Student: The target is a dynein light chain from Schistosomatidae: MPDDQTKIIMAYMPKDMENNAINWFTEAYSTYTTFKDMADYLKQKFDHIYGRNWQCVIGRDFESSITHLDNNLIYFYSKSLEILLFKTAY

The starting design is an antibody Fv, numbered sequentially along each chain: VH: DVKLVESGGGLVKLGGSLKLSCAASGFTFSDYAMSWVRQTPEKRLELVAVIFPDGGMKYYPDTVKGRFTISRDNAQNTLYLQMSSLKSEDTALYYCARLDITELEAMDYWGQGTTLTVSS VL: DVVMTQTPLSLPVSLGDQASISCRSSQSLQLLLGTNYLHWYLQKPGQSPKLLIYKASNRFSGVPDRFSGSGSGTDFTLKISRVEAEDLGVYFCSQFYSYPYTFGGGTKLEIK

Folding the sequences together gives this model.
Amino acid sequence: MPDDQTKIIMAYMPKDMENNAINWFTEAYSTYTTFKDMADYLKQKFDHIYGRNWQCVIGRDFESSITHLDNNLIYFYSKSLEILLFKTAY
Amino acid sequence: DVKLVESGGGLVKLGGSLKLSCAASGFTFSDYAMSWVRQTPEKRLELVAVIFPDGGMKYYPDTVKGRFTISRDNAQNTLYLQMSSLKSEDTALYYCARLDITELEAMDYWGQGTTLTVSS
Amino acid sequence: DVVMTQTPLSLPVSLGDQASISCRSSQSLQLLLGTNYLHWYLQKPGQSPKLLIYKASNRFSGVPDRFSGSGSGTDFTLKISRVEAEDLGVYFCSQFYSYPYTFGGGTKLEIK
């Protein structure tokens, strides 16, 4: 059974952006069948709302080491998936 | 009734500064992004700044970046635009606009505007 | 920046005529879900712009059904089925696809 609980693991962004990240991921999850398309959707939404250079990783078992712009990162668990969303300078 | 009322416009010399205000009512101000849009004497509309609901995120186009600062006071339902290093091309009618970023993804309500004239 | 080009610049009509205004963008305004981030505004004389159509084809609250929007990708059209005096003014398209959000140069709808 998938775990439906949303859990924020790490958030360095305003609360309204956190809420949008979770809500737009939920929309992507209900709309797309591949993690690639879900990640593309979430990245594109953030790019067009908050400005370019967002990156998104979605999966079940990954580690990461990244550099992000201050106040532009969220890492959360939802629908049995890990979602990492962050903005870079380039 | 969504209502946005701009104030603080006027005549300013090149290189000067001015702060615009926008009083908001008729909606939960802290739930919405807000923007400033200006209309030039040639009637072109240009985005000037965006501020997100809790004030933690802002956007400026290159034409004003470093010279203008958007801010908000959610307790007073007021949006601000601090302008400095003013240029002749900043002469315009400045509108306060509410920005819906979740459903419409558009500027859905605009005020009546306040005029800035930059003279030499 | 995304450039928005409107035609015509001026559109003289008689009351009751159909009117059609074109807007073209320098790049596609469409995302993966097929949504087009193109909006239409009307600025009546002496007034601020008012939202008419959002996301290419959706009428904003209170907008009469004689206004309709269509198009996708880079080419968009606003139609008014029967022009009324209250419809006169300048129509702007705008894109909300990417920063900076930009506006077309406007189309003035006026009586011939």

How does it sit?

Tutor: It lies against a mostly helical surface. VH F52 packs on target I49 and Y50, with nearby CDR-H2 residues reaching P14, D16 and M17. VH E105 forms a salt bridge with target K45. VL L32 and L33 rest against target Y41, while CDR-L3 hydrogen-bonds around target H48 and I49. These structures, and every gain, loss or tie we discuss, are computational estimates, not measurements.

Student: Which direction does predicted binding move with VH T102N plus VL S98E?

Tutor: Sharply downward. VH T102, in CDR-H3, only grazes target N20, and VL S98, in CDR-L3, has no steady contact. The variant has no reliable pose, and those sparse contacts don't explain why.

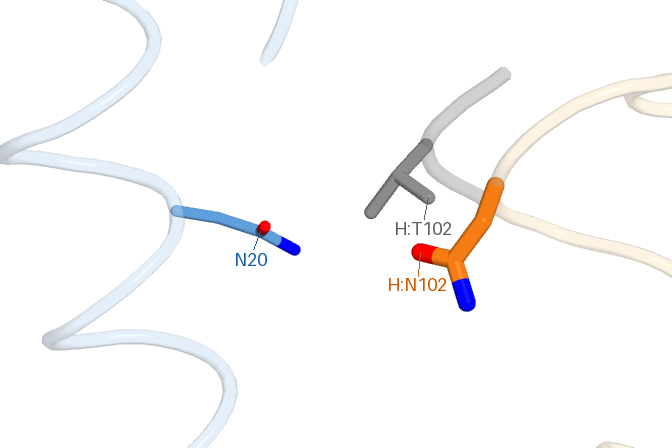
VH T102N near target N20, with the old side chain gray, the new one orange and target residues blue. In every panel, a dashed line is a polar contact in that particular model; the description keeps to bonds found in a majority of the models.

Student: Should I expect VH G56E with VH M57Q to boost binding?

Tutor: Yes, a boost is predicted, and this becomes the baseline. In CDR-H2, Q57 keeps methionine's packing on target M17 and adds a hydrogen bond to the backbone of target N71. E56, like the glycine, only brushes target P14 and N71, while VL L31 loses its packing on target H48. The new bond may help, but the mutations aren't tested separately.

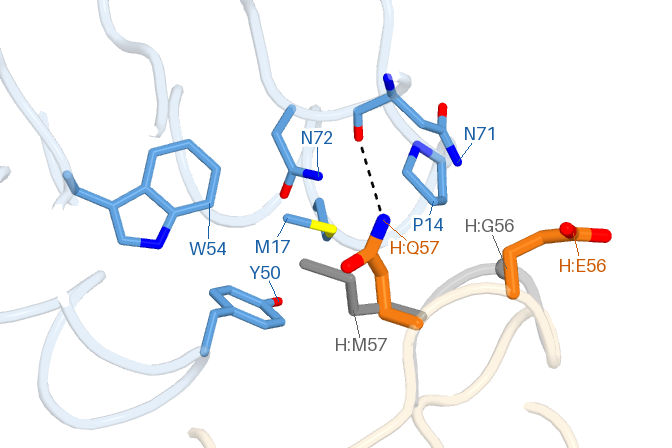
VH G56E and M57Q with target P14, M17 and N71.

Student: Is VH Q57F predicted to bind less or more avidly than that baseline?

Tutor: Less avidly, with no dependable pose. Phenylalanine cannot replace the amide's hydrogen bond to target N71, and its ring may fit poorly beside M17.

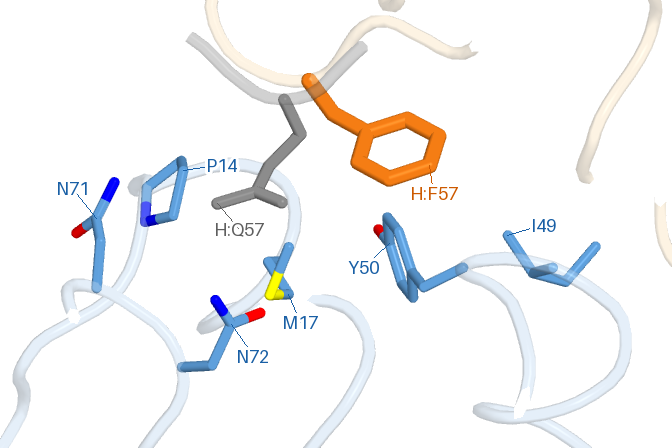
VH Q57F with target P14, M17 and N71.

Student: Which way does VL F96W move the prediction?

Tutor: It stays about flat, so we keep F96. This CDR-L3 residue makes a backbone hydrogen bond with target H48, whereas tryptophan only skims it. The larger ring appears to offer no advantage.

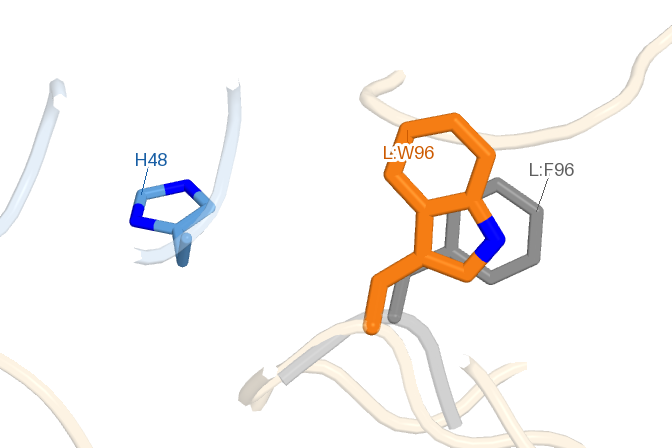
VL F96W beside target H48.

Student: Should I expect a boost from VH F52D with VL L32Y?

Tutor: No, expect a steep decline, with no convincing pose. VH F52 covers target I49 and Y50, a greasy patch ill suited to a charged aspartate. VL L32, in CDR-L1, packs on target Y41 and Q44, where tyrosine could crowd. Either mutation might be responsible.

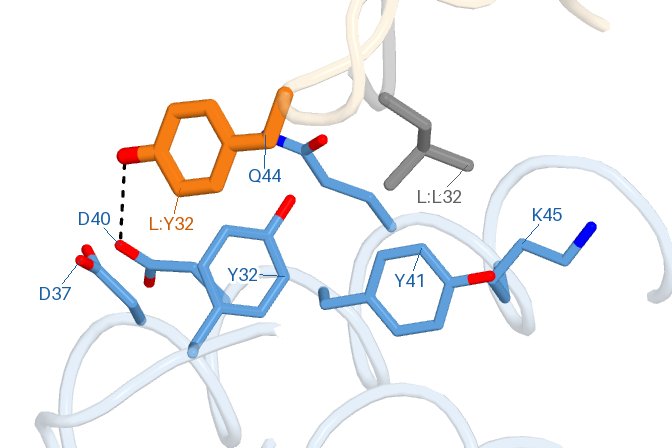
VL L32Y with target Y41, Q44 and K45.

Student: Does VH F52L alone bind less or more avidly in the model?

Tutor: Far less avidly, again without a reliable pose. Leucine is hydrophobic too, so target I49 and Y50 seem to need more than greasiness, perhaps the broad, flat face of a ring.

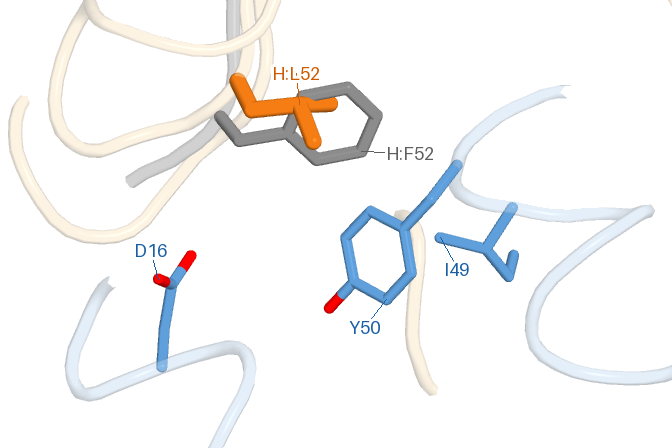
VH F52L with target I49 and Y50.

Student: Where does predicted binding go with VL Y97I and VL S98E?

Tutor: Upward, and both join the baseline. I97 keeps tyrosine's backbone hydrogen bond with target H48, while E98 forms a salt bridge with target R52 where serine had no steady partner. That charge pairing is a plausible contributor, though not isolated. It also casts suspicion on VH T102N in the first step, albeit in a different background.

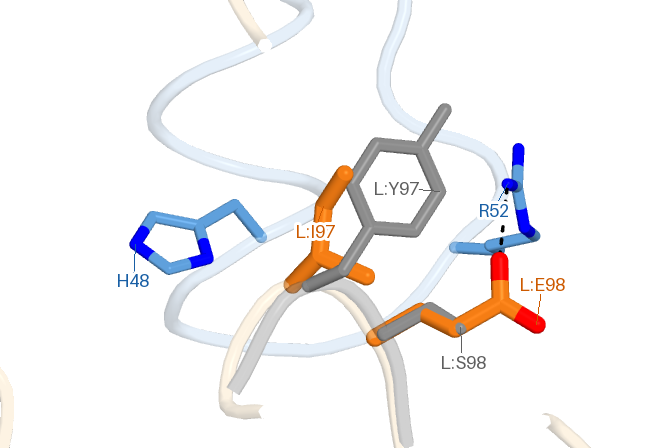
VL Y97I and S98E with target H48 and R52.

Student: Should VH F52V with VH E56Y boost binding?

Tutor: No, a large decline is predicted, and no trustworthy pose emerges. In this baseline, E56 packs on target P14 and hydrogen-bonds to N71, while F52 covers I49 and Y50. Both sets of contacts are at stake, although the leucine result suggests that valine alone could be costly.

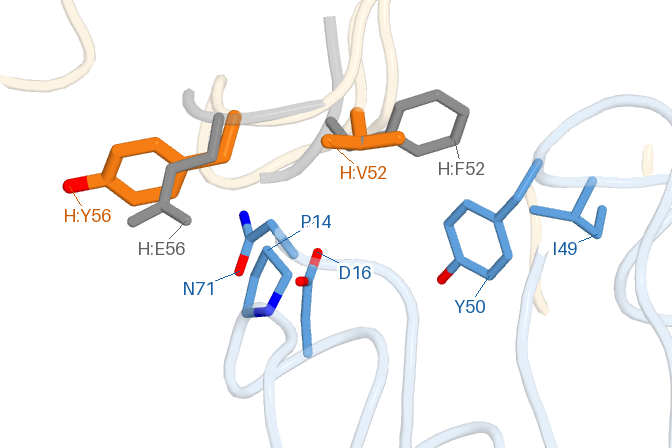
VH F52V and E56Y with target P14, I49, Y50 and N71.

Student: Would VH D54S be expected to bind less or more avidly?

Tutor: More avidly, so it enters the baseline. D54, in CDR-H2, packs on target P14 but puts a negative charge near target D16. Serine only lightly touches either. Relief from repulsion probably outweighs the lost packing.

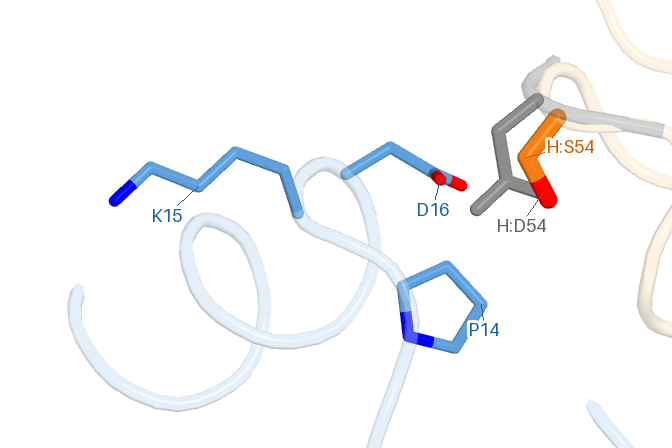
VH D54S with target P14 and D16.

Student: Which direction does the prediction take with VL L31F and VL Y101R?

Tutor: It stays roughly level, and neither is kept. F31 packs on target Q44 and H48, which leucine only grazes, and R101 preserves tyrosine's hydrogen bond to the H48 backbone. VL I97 gains a backbone bond with H48, but VL L33 loses packing on target T31, and VL Y99 on target I49 and Y50. Gains and losses may cancel.

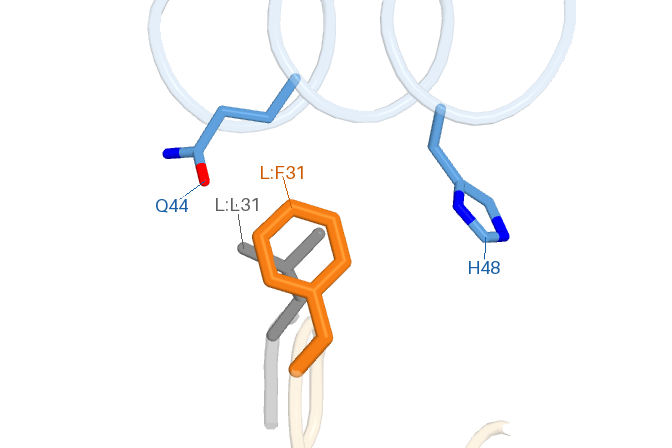
VL L31F with target Q44 and H48.

Student: Should I expect VL Y99F to boost binding?

Tutor: No, expect a large drop. Y99, in CDR-L3, hydrogen-bonds to the backbone of target I49 and packs on I49, Y50 and G51. Phenylalanine holds no steady contact, suggesting that the hydroxyl anchors the whole ring. VH Y59 picks up packing and a hydrogen bond with target Y50, apparently too little to compensate.

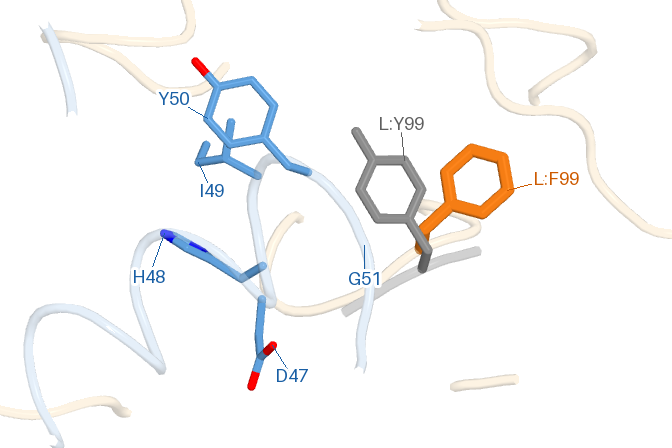
VL Y99F with target I49, Y50 and G51.

Student: With VH S54T and VL I97P, is modelled binding less or more avid?

Tutor: Less avid. Threonine packs on target P14 and D16 and hydrogen-bonds to D16, which is more than serine does. Proline, like isoleucine here, just brushes target H48. The contacts don't explain the decline; proline may strain CDR-L3, but the pair leaves that unresolved.

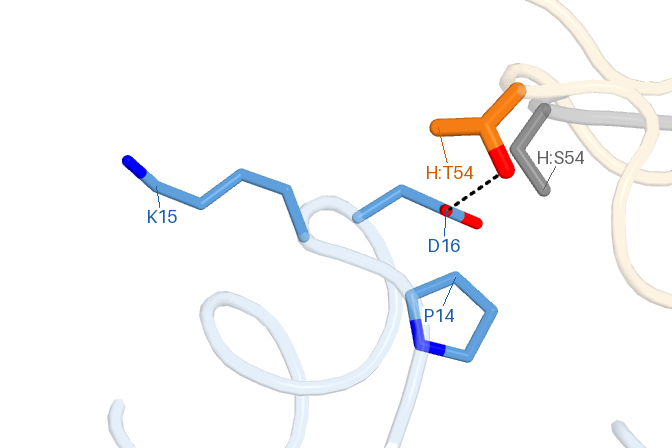
VH S54T with target P14 and D16.

Student: Which way does VL F96Y send predicted binding?

Tutor: Downward. Tyrosine keeps the backbone hydrogen bond with target H48 and adds packing against it, so the contacts offer no explanation. An added contact need not mean a better design.

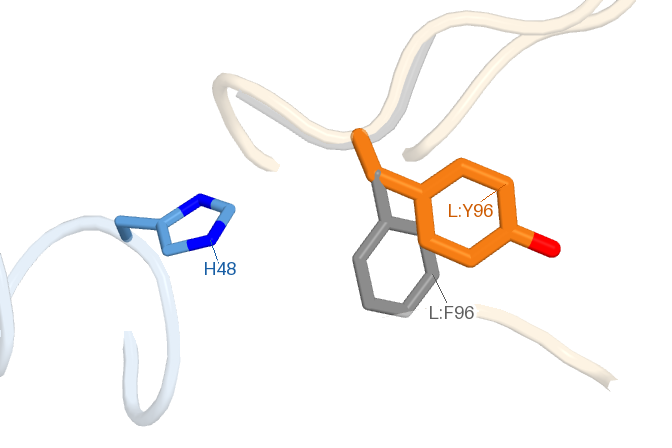
VL F96Y beside target H48.

Student: Should I expect a boost from VH P53N?

Tutor: No, expect little change, and proline stays. Both residues pack on target D16 from CDR-H2, so proline's rigidity seems dispensable here. VL L32 gains packing on target D40 without evident benefit.

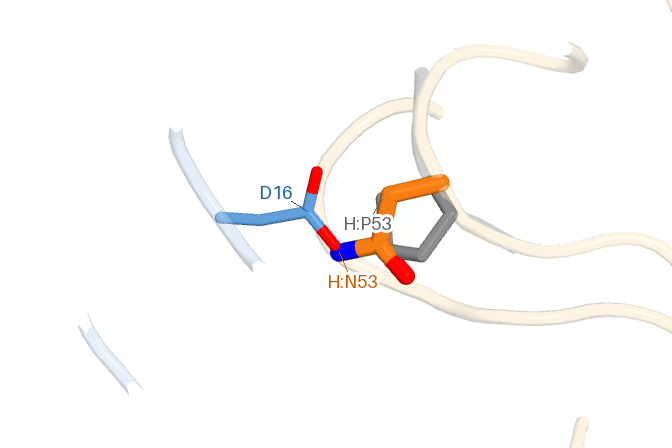
VH P53N beside target D16.

Student: Is VH F52W predicted to bind less or more avidly?

Tutor: Less avidly. Tryptophan still packs on target Y50 but loses I49. It retains a pose where leucine does not, which suggests that an aromatic ring helps and that phenylalanine's size fits better.

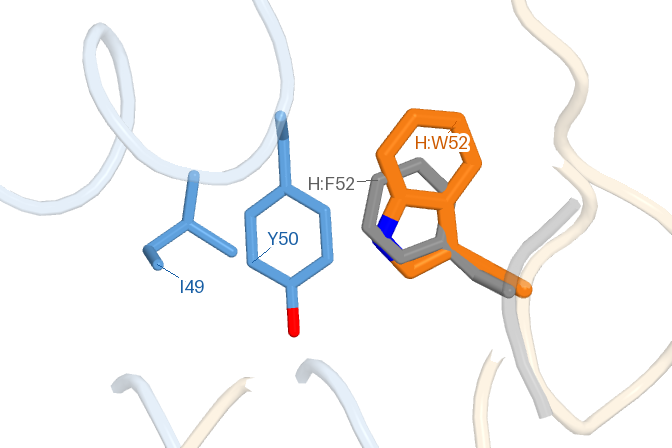
VH F52W with target I49 and Y50.

Student: Where does the prediction move with VH S54D plus VL F96Y?

Tutor: Steeply downward. Aspartate packs on target P14 again and restores the like charge near D16, while Y96 keeps the backbone bond with target H48. The fall exceeds that of F96Y alone, consistent with repulsion adding a penalty.

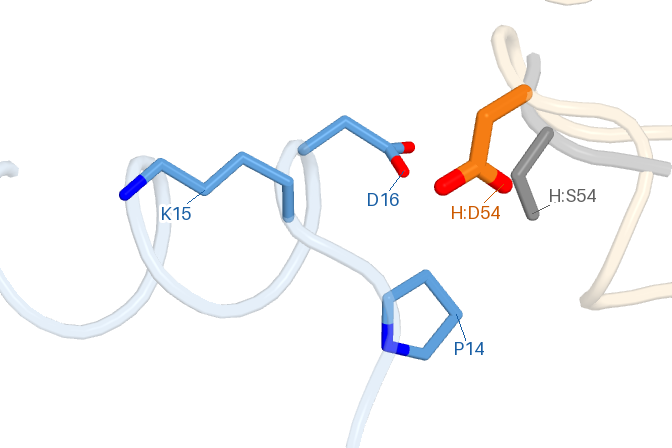
VH S54D with target P14 and D16.

Student: Should VH E105K boost binding?

Tutor: No, a severe decline is predicted, with no credible pose. E105, in CDR-H3, forms a salt bridge with target K45, hydrogen-bonds to H48 and packs on I49. Lysine would face K45 with another positive charge, probably turning attraction into repulsion.

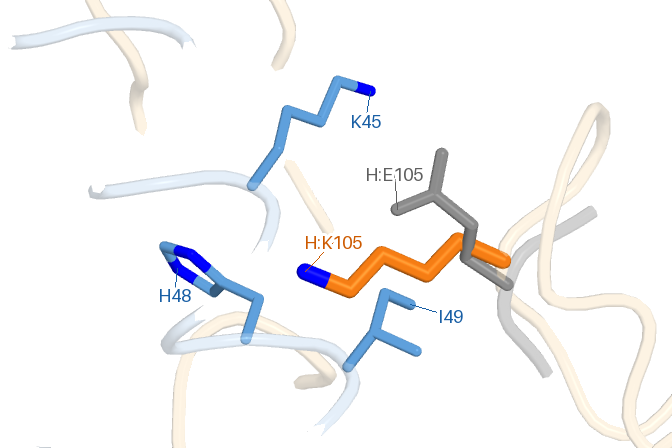
VH E105K with target K45, H48 and I49.

Student: Which design comes out best overall?

Tutor: The one carrying VH D54S, G56E and M57Q with VL Y97I and S98E. Its predicted binding is far better than the starting design's, and its modelled interface is moderately confident.

Its sequence is: VH: DVKLVESGGGLVKLGGSLKLSCAASGFTFSDYAMSWVRQTPEKRLELVAVIFPSGEQKYYPDTVKGRFTISRDNAQNTLYLQMSSLKSEDTALYYCARLDITELEAMDYWGQGTTLTVSS VL: DVVMTQTPLSLPVSLGDQASISCRSSQSLQLLLGTNYLHWYLQKPGQSPKLLIYKASNRFSGVPDRFSGSGSGTDFTLKISRVEAEDLGVYFCSQFIEYPYTFGGGTKLEIK

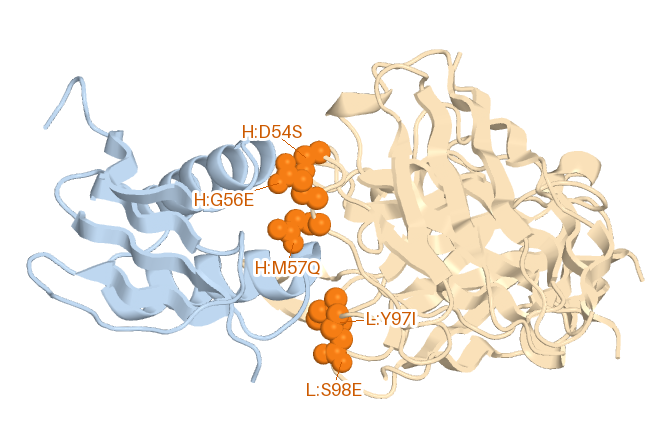
The whole final complex, with the target pale blue, the binder pale orange and side chains that differ from the start as orange spheres.

Student: So what does this target want from a binder?

Tutor: The predictions favor a firm hold on target K45 and H48 through G51. That means phenylalanine at VH 52 over I49 and Y50, tyrosine with its hydroxyl at VL 99, and an acidic VH 105 facing K45. Target H48 also meets VL Y37, F96 and Y101, while VL L32 and L33 supply hydrophobic packing around target Y41.

Toward the edge, they favor small, neutral serine at VH 54 near target D16, and polar VH E56 and Q57 hydrogen-bonding to target N71. VL I97 and E98 are favored as a pair, though the salt bridge to target R52 is not a steady feature of the final model.

They disfavor like charges facing target D16 or K45, smaller or bulkier replacements for VH F52, phenylalanine at VH 57 or VL 99, and tyrosine at VL 96.